The target was a SiaC family regulatory phosphoprotein domain-containing protein from unclassified Bacteroidota.

Target sequence: MENFEIIAKPGSHFKPSVKLVADTGECEIDGESYIEETAQFYQPIYDWLVEYMKTKKPLLFNFKLSYVNTSSSKHILFILRLLKQYSEDGNNVITNWFIEKGDMDTVEDVEDYMIITGLKIKIIKV

Starting minibinder sequence: SRLEKWQDLIGEVLKDTTSGTNDLLELLKDTARAFGVETGTEDDAEEIASIIDEALAIDDVDEKQEKIKELAEKILEWFEKVNN

Folding the sequences together gives this model.
């Protein structure tokens, strides 16, 4: 399977950058998500993850997101549910969320995501 | 507010379940249960979860949509109770 990448352009409105690496299982979403057509943006990420998970290889997901609108939060929760299921199936999953010091709104959001999904997410203050 | 964020999220998921997708219904159930715990309304959340389970079990498209309409009405009643 191939890598997947979206490179957000400087000044573009609220699309995060995405990098999903097939050889290592290292995945990253970086930026803000205030997208109007969220299903179109997030569907390829979800499809990539479903295909990768057939390999049963380790997965590392690094979230570097702030400012996530409600529609994006729905898709983030779908991704987190997928990661939770992969972990419950006995696979190695590490999920990190990088948060700027003092950003209590994102901390609250991630804590809510953990409550909703049951997924363990490591908050890393930067 | 945090309460408003949760209600908005539940509303967003509910709008998409009008197509009857089982993945959306499962997410709605998890979100509703979490909301029930956070607001001290677990009994209401379990009633919602039961209606979702009924909807998940329905194969007929028209019957499933009627159950989803019932679900939406119950969620609105629940939100009114939580907000008052």
């Amino acid at each position: 399977m191939e890598n997947f990448e979206i490179i957000a352009k400087p000044g573009s409105h609220f699309k995060p950058s995405v990098k999903l690496v097939a050889d290592t299982g290292e995945c990253e979403i970086d930026g803000e998500s205030y997208i109007e057509e969220t299903a179109q943006f997030y569907q390829p990420i979800y499809d990539w993850l479903v295909e990768y998970m057939k390999t049963k290889k380790p997965l590392l997901f690094n979230f570097k997101l702030s400012y996530v609108n409600t529609s994006s939060s729905k898709h983030i929760l779908f991704i987190l549910r997928l990661l939770k299921q992969y972990s419950e199936d006995g696979n190695n999953v590490i999920t990190n969320w990088f948060i700027e010091k003092g950003d209590m709104d994102t901390v609250e959001d991630v804590e809510d995501y953990m409550i909703i999904t049951g997924l363990k997410i490591k908050i890393i203050k930067v | 507010s945090r309460l408003e964020k949760w209600q908005d999220l539940i509303g967003e998921v509910l709008k998409d379940t009008t197509s009857g997708t089982n993945d959306l219904l499962e997410l709605l159930k998890d979100t509703a249960r979490a909301f029930g715990v956070e607001t001290g309304t677990e009994d209401d959340a379990e009633e919602i979860a039961s209606i979702i389970d009924e909807a998940l079990a329905i194969d007929d498209v028209d019957e499933k949509q009627e159950k989803i309409k019932e679900l939406a009405e119950k969620i609105l009643e629940w939100f009114e109770k939580v907000n008052n």

All structures and effects on binding were computed predictions, not measurements.

The first variant combined E12D and D30N. Binder E12, in helix 1, lay against target T70 and S71 and formed a salt bridge with K74; binder D30, in helix 2, paired with target R81. Predicted engagement fell far below that of the starting design. No reliable pose emerged, so contacts could not explain the loss.

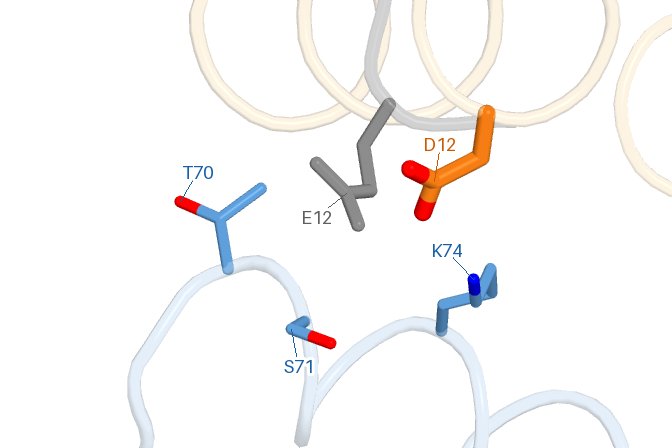
E12D laid onto the earlier pose near target T70, S71 and K74, with the old side chain gray, the new orange and target residues blue. Throughout, dashed lines are the polar contacts of just the one model drawn; some don't hold up in repeat predictions, and the text doesn't count them.

D23N and L27K changed helix 2, where D23 grazed target F78 and L27 rested against target L77, F78 and R81. Applied to this binder, the pair was predicted to be highly detrimental. The binder could not be placed reliably, perhaps because a charged lysine suited that largely hydrophobic patch poorly.

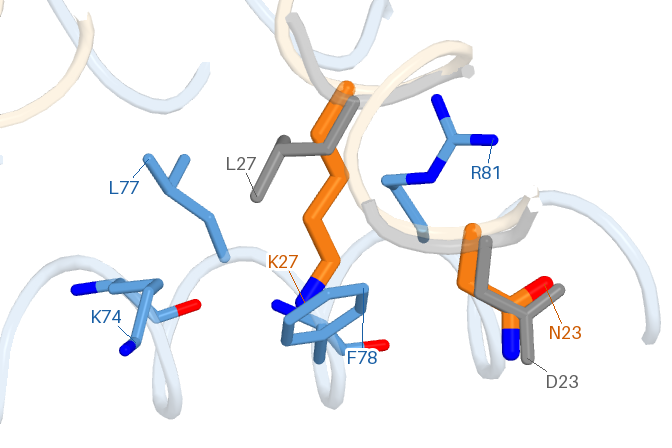
L27K and D23N laid onto the earlier pose near target K74, L77, F78 and R81.

D23N was next paired with T31I, replacing a helix 2 threonine that only brushed target I116. The prediction made this variant a winner, and it became the running best. N23 remained marginal, whereas I31 packed against target I116, suggesting that the gain came from matching one hydrophobic side chain with another.

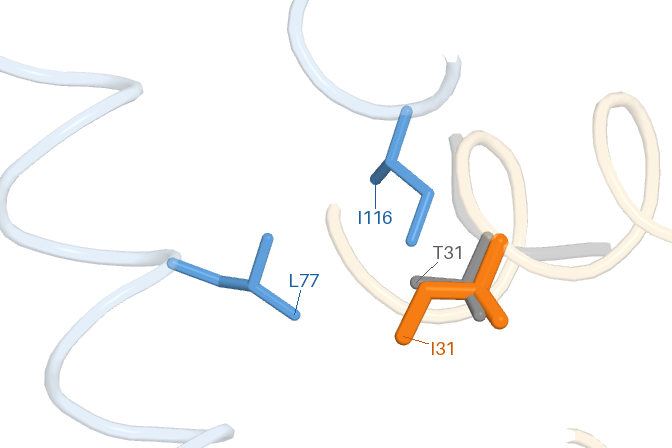
T31I beside target L77 and I116.

E12S and D16E altered two acidic residues that formed salt bridges with target K74, one from helix 1 and one from the following loop. As a result, predicted affinity decreased. E16 kept its bridge, but S12 barely reached target T70 and K74. A short, neutral serine probably could not replace glutamate's packing and charge.

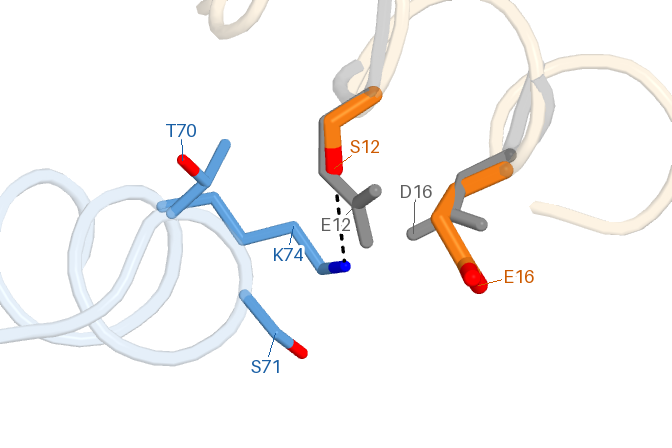
E12S and D16E beside target T70, S71 and K74.

E12Q removed the charge facing target K74, while A34W enlarged a helix 2 residue resting on target I116. When these substitutions were modeled, the complex was destabilized. Q12 made no salt bridge. W34 reached target D112, I115 and I116, but binder I31 lost its hold on I116. Either the missing charge or crowding by tryptophan could have been responsible.

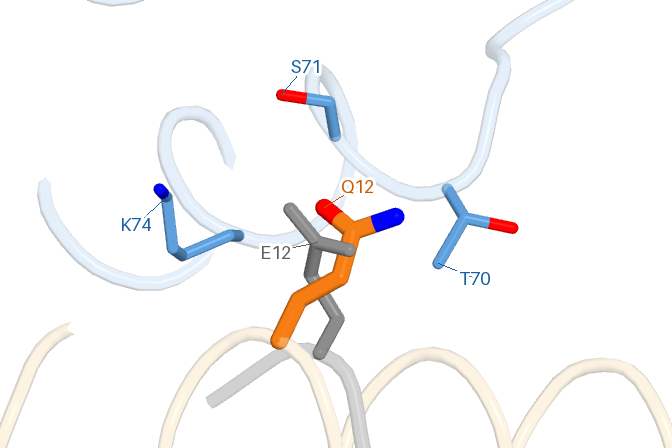
E12Q beside target T70, S71 and K74.

K5V and I31M replaced a helix 1 lysine paired with target D109 and the isoleucine on target I116. Computed against the running best, the outcome was negative for binding. V5 made no steady contact, and M31 shifted to target L77. Losing a positive charge beside an acidic surface was a plausible cost, although the altered packing may also have mattered.

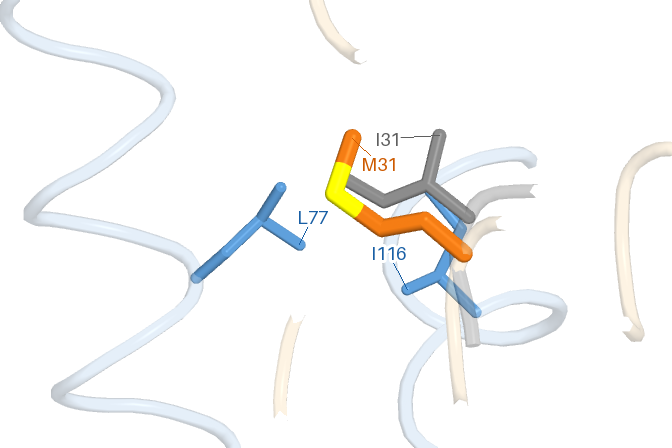
I31M beside target L77 and I116.

E12D shortened the acid paired with target K74, this time alongside E80D in helix 4, where E80 had no steady target contact. Predicted engagement was comparable to the running best, which was retained. D12 kept the salt bridge and contact with target T70. This tolerance cast suspicion on D30N in the first variant, although the backgrounds differed.

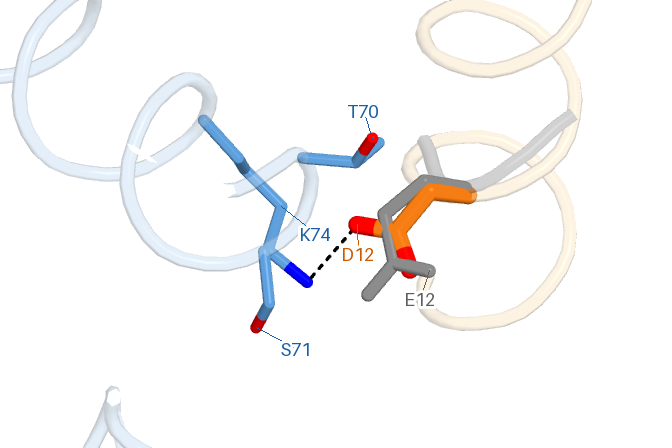
E12D beside target T70, S71 and K74.

N23D restored the aspartate near target F78, and I31L reshaped the side chain on target I116. The pair was predicted to be neutral for binding and was not carried forward. L31 still packed against target I116, while D23 remained peripheral. Because this variant differed from the start only at position 31, it supported crediting the earlier gain to a hydrophobic residue there.

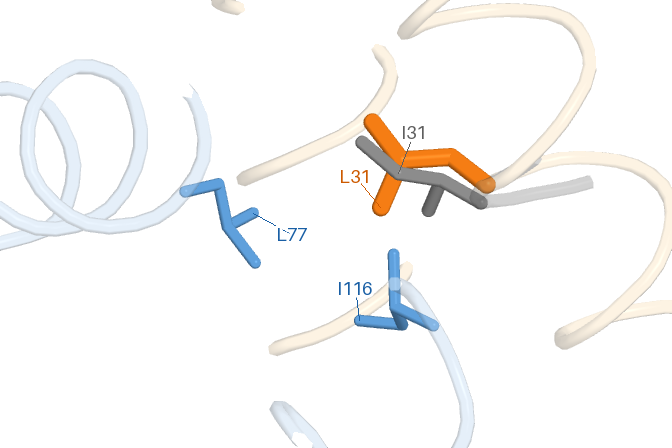
I31L beside target L77 and I116.

K5R and L24Y changed the lysine paired with target D109 and a helix 2 leucine lying on target F78. This variant was a predicted winner by a wide margin and became the running best. R5 formed salt bridges with target E108 and D112. Y24 packed against target F78 and K74 and hydrogen-bonded to the latter, which lost its bridge to binder E12. Binder N23 also gained a hydrogen bond to target Y46. Arginine's broad charged group and tyrosine's hydroxyl-bearing ring may both have helped.

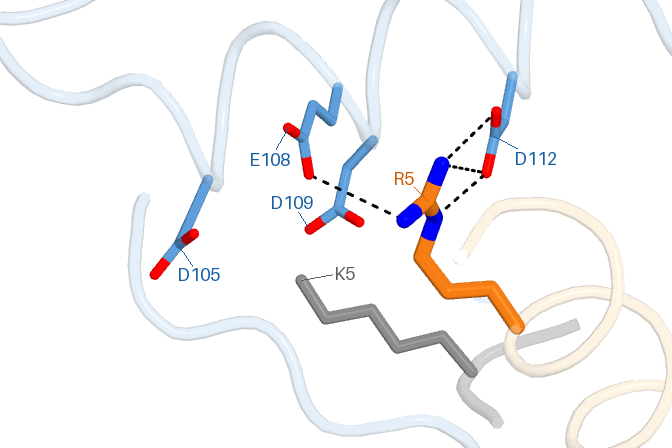
K5R beside target D105, E108, D109 and D112.

W6Q replaced a helix 1 tryptophan spanning target D112, I115 and I116, while E26N shortened a helix 2 residue against target R81. With these substitutions, expected affinity decreased. Both new residues barely met the target, and binder R5 lost its bridge to target D112. Removing the ring from the two isoleucines was a likely contributor.

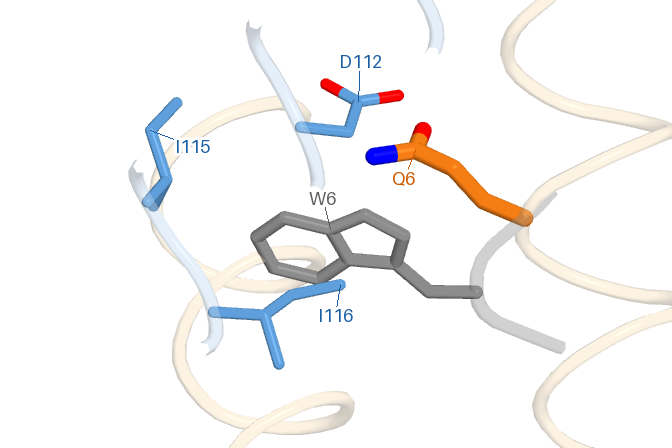
W6Q beside target D112, I115 and I116.

R5K reverted the arginine bridging target E108 and D112, and D8A trimmed a helix 1 residue grazing target T70. The modeled complex was destabilized. A8 remained marginal, whereas K5 returned to target D109, and binder W6, N23 and E26 each lost a contact. This suggested that arginine offered a geometry that positive charge alone did not supply.

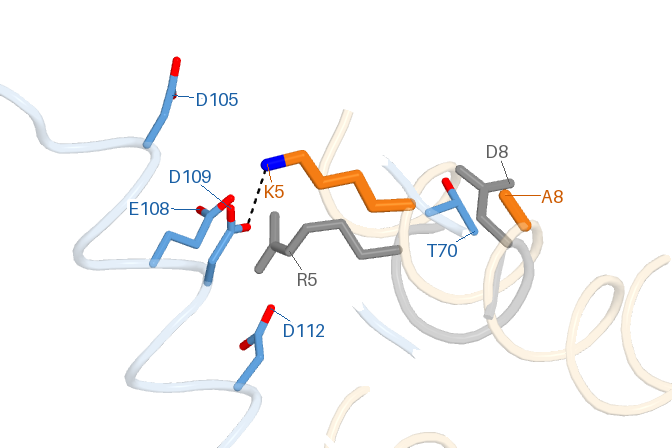
R5K and D8A beside target T70, D105, E108, D109 and D112.

W6Q and Y24L removed two aromatic rings, the first on target D112, I115 and I116, the second on target K74 and F78. The computed outcome was strongly negative. Q6 packed only against target D112, and L24 only against target F78. The loss exceeded that of the previous W6Q variant, consistent with a contribution from tyrosine's hold on target K74.

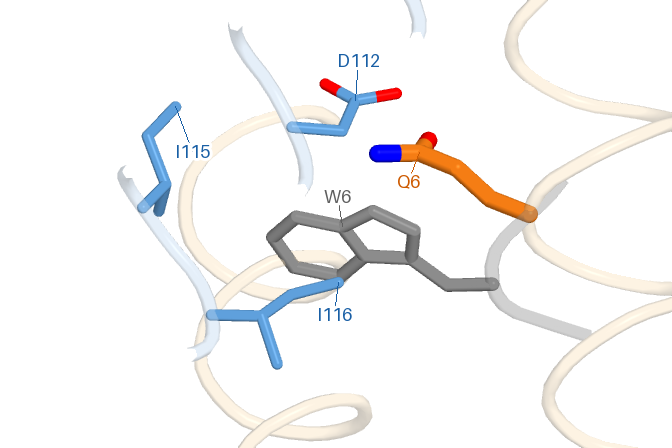
W6Q beside target D112, I115 and I116.

D8A and E12P changed helix 1 where D8 skimmed target T70 and E12 lay against target T70 and S71. Predicted engagement was greatly reduced relative to the running best. P12 still met target T70, but binder L9 lost contact with target S73, and helix 2 lost contacts too. Proline, which lacks a backbone amide hydrogen, probably disturbed helix 1.

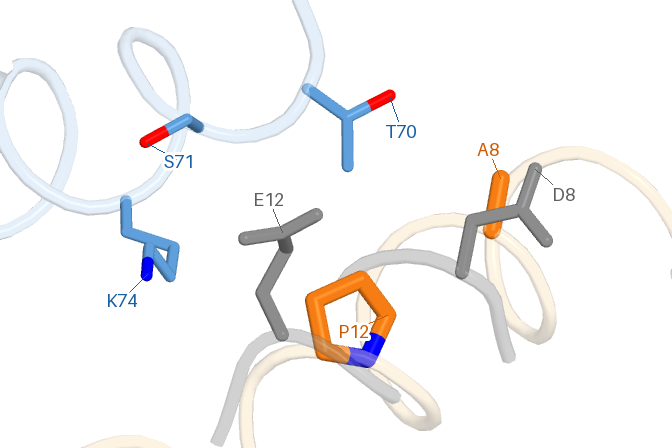
E12P and D8A beside target T70, S71 and K74.

L9Y and L27I replaced two leucines on target L77; the first also touched target S73, and the second target F78. Applied together, they were predicted to be highly detrimental. Both new residues kept those partners, so their contacts did not explain the loss. Binder E26, D30 and A34 lost packing, however, hinting that the new shapes shifted helix 2.

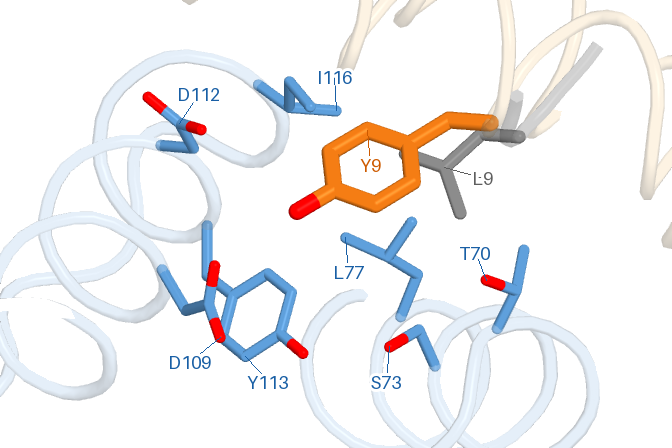
L9Y beside target residues including S73, L77 and I116.

W6N and Y24Q put amides in place of the tryptophan on target D112, I115 and I116 and the tyrosine on target K74 and F78. The prediction marked this variant a loser. N6 scarcely reached target I116, while Q24 preserved the hydrogen bond to target K74 and packing on F78. That retained bond may have made the loss smaller than with W6Q and Y24L.

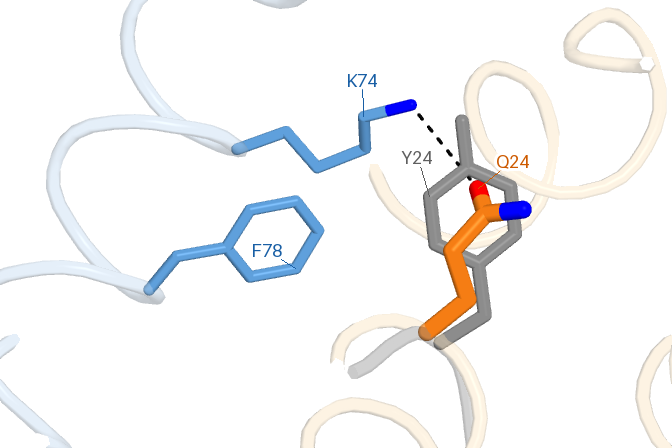
Y24Q beside target K74 and F78.

E12D and L27A shortened the glutamate on target T70 and S71 and the leucine on target L77 and F78. As a result, predicted affinity fell sharply. D12 formed a salt bridge with target K74, while A27 touched target F78 and R81 but not L77. Since E12D had been tolerated once, the missing leucine was the likelier cause.

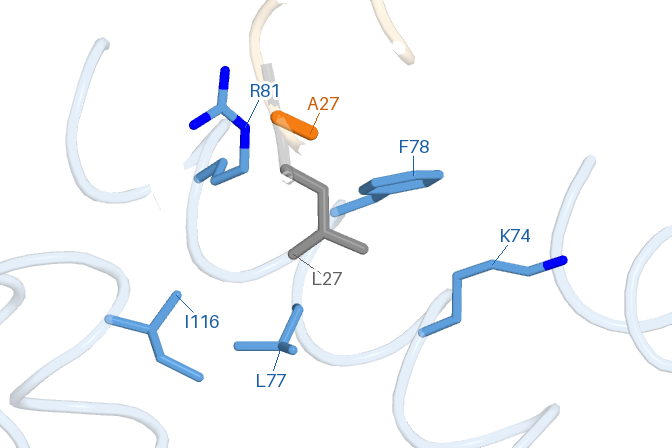
L27A beside target K74, L77, F78, R81 and I116.

R2Q neutralized a helix 1 arginine paired with target D112, and L27V shortened the leucine on target L77 and F78. When modeled, the complex was greatly destabilized. Q2 made a hydrogen bond in place of the salt bridge, and V27 packed only against target F78. Valine seemed too short to span the patch, although the lost charge may have contributed.

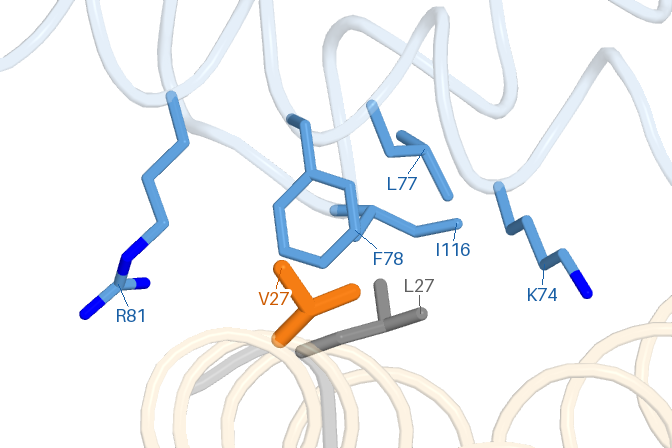
L27V beside target K74, L77, F78, R81 and I116.

N23L and L27N exchanged the asparagine contacting target Y46 and F78 with the leucine on target L77 and F78. Computed against the running best, the outcome was strongly negative. L23 could not hydrogen-bond to target Y46, and N27 bonded to target R81 but left L77. The new polar contact apparently did not repay those losses.

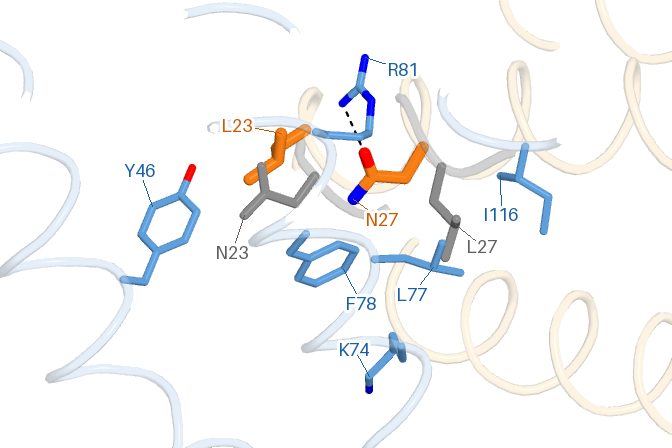
L27N and N23L beside target residues including Y46, L77, F78 and R81.

The best design overall carried K5R, D23N, L24Y and T31I. It had a confidently modeled interface and was predicted to bind far better than the start.

Final sequence: SRLERWQDLIGEVLKDTTSGTNNYLELLKDIARAFGVETGTEDDAEEIASIIDEALAIDDVDEKQEKIKELAEKILEWFEKVNN

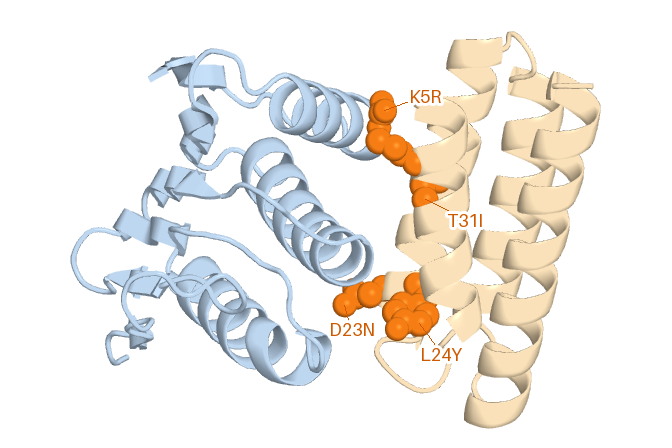
The final complex, with the target pale blue, the binder pale orange and side chains that differ from the start as orange spheres.

The predictions favored a binder that covered two hydrophobic patches. At target L77 and F78, they favored binder L9, L27 and Y24, whose hydroxyl could also reach target K74. At target I115 and I116, they favored a large aromatic residue at binder position 6, isoleucine or leucine at 31 and, tentatively, a small residue at 34. Around these patches, arginines at binder positions 2 and 5 suited the acidic surface at target E108 and D112, and binder D30 appeared worth keeping. Binder position 12 accepted either acid, and position 23 asparagine or aspartate, at least before R5 and Y24 were introduced.

The predictions argued against proline within helix 1, removing its arginine charges, or exchanging the interface aromatics for smaller side chains. Above all, they favored keeping binder L27: every variant that replaced it, even with isoleucine, fared far worse, although each also carried a second substitution.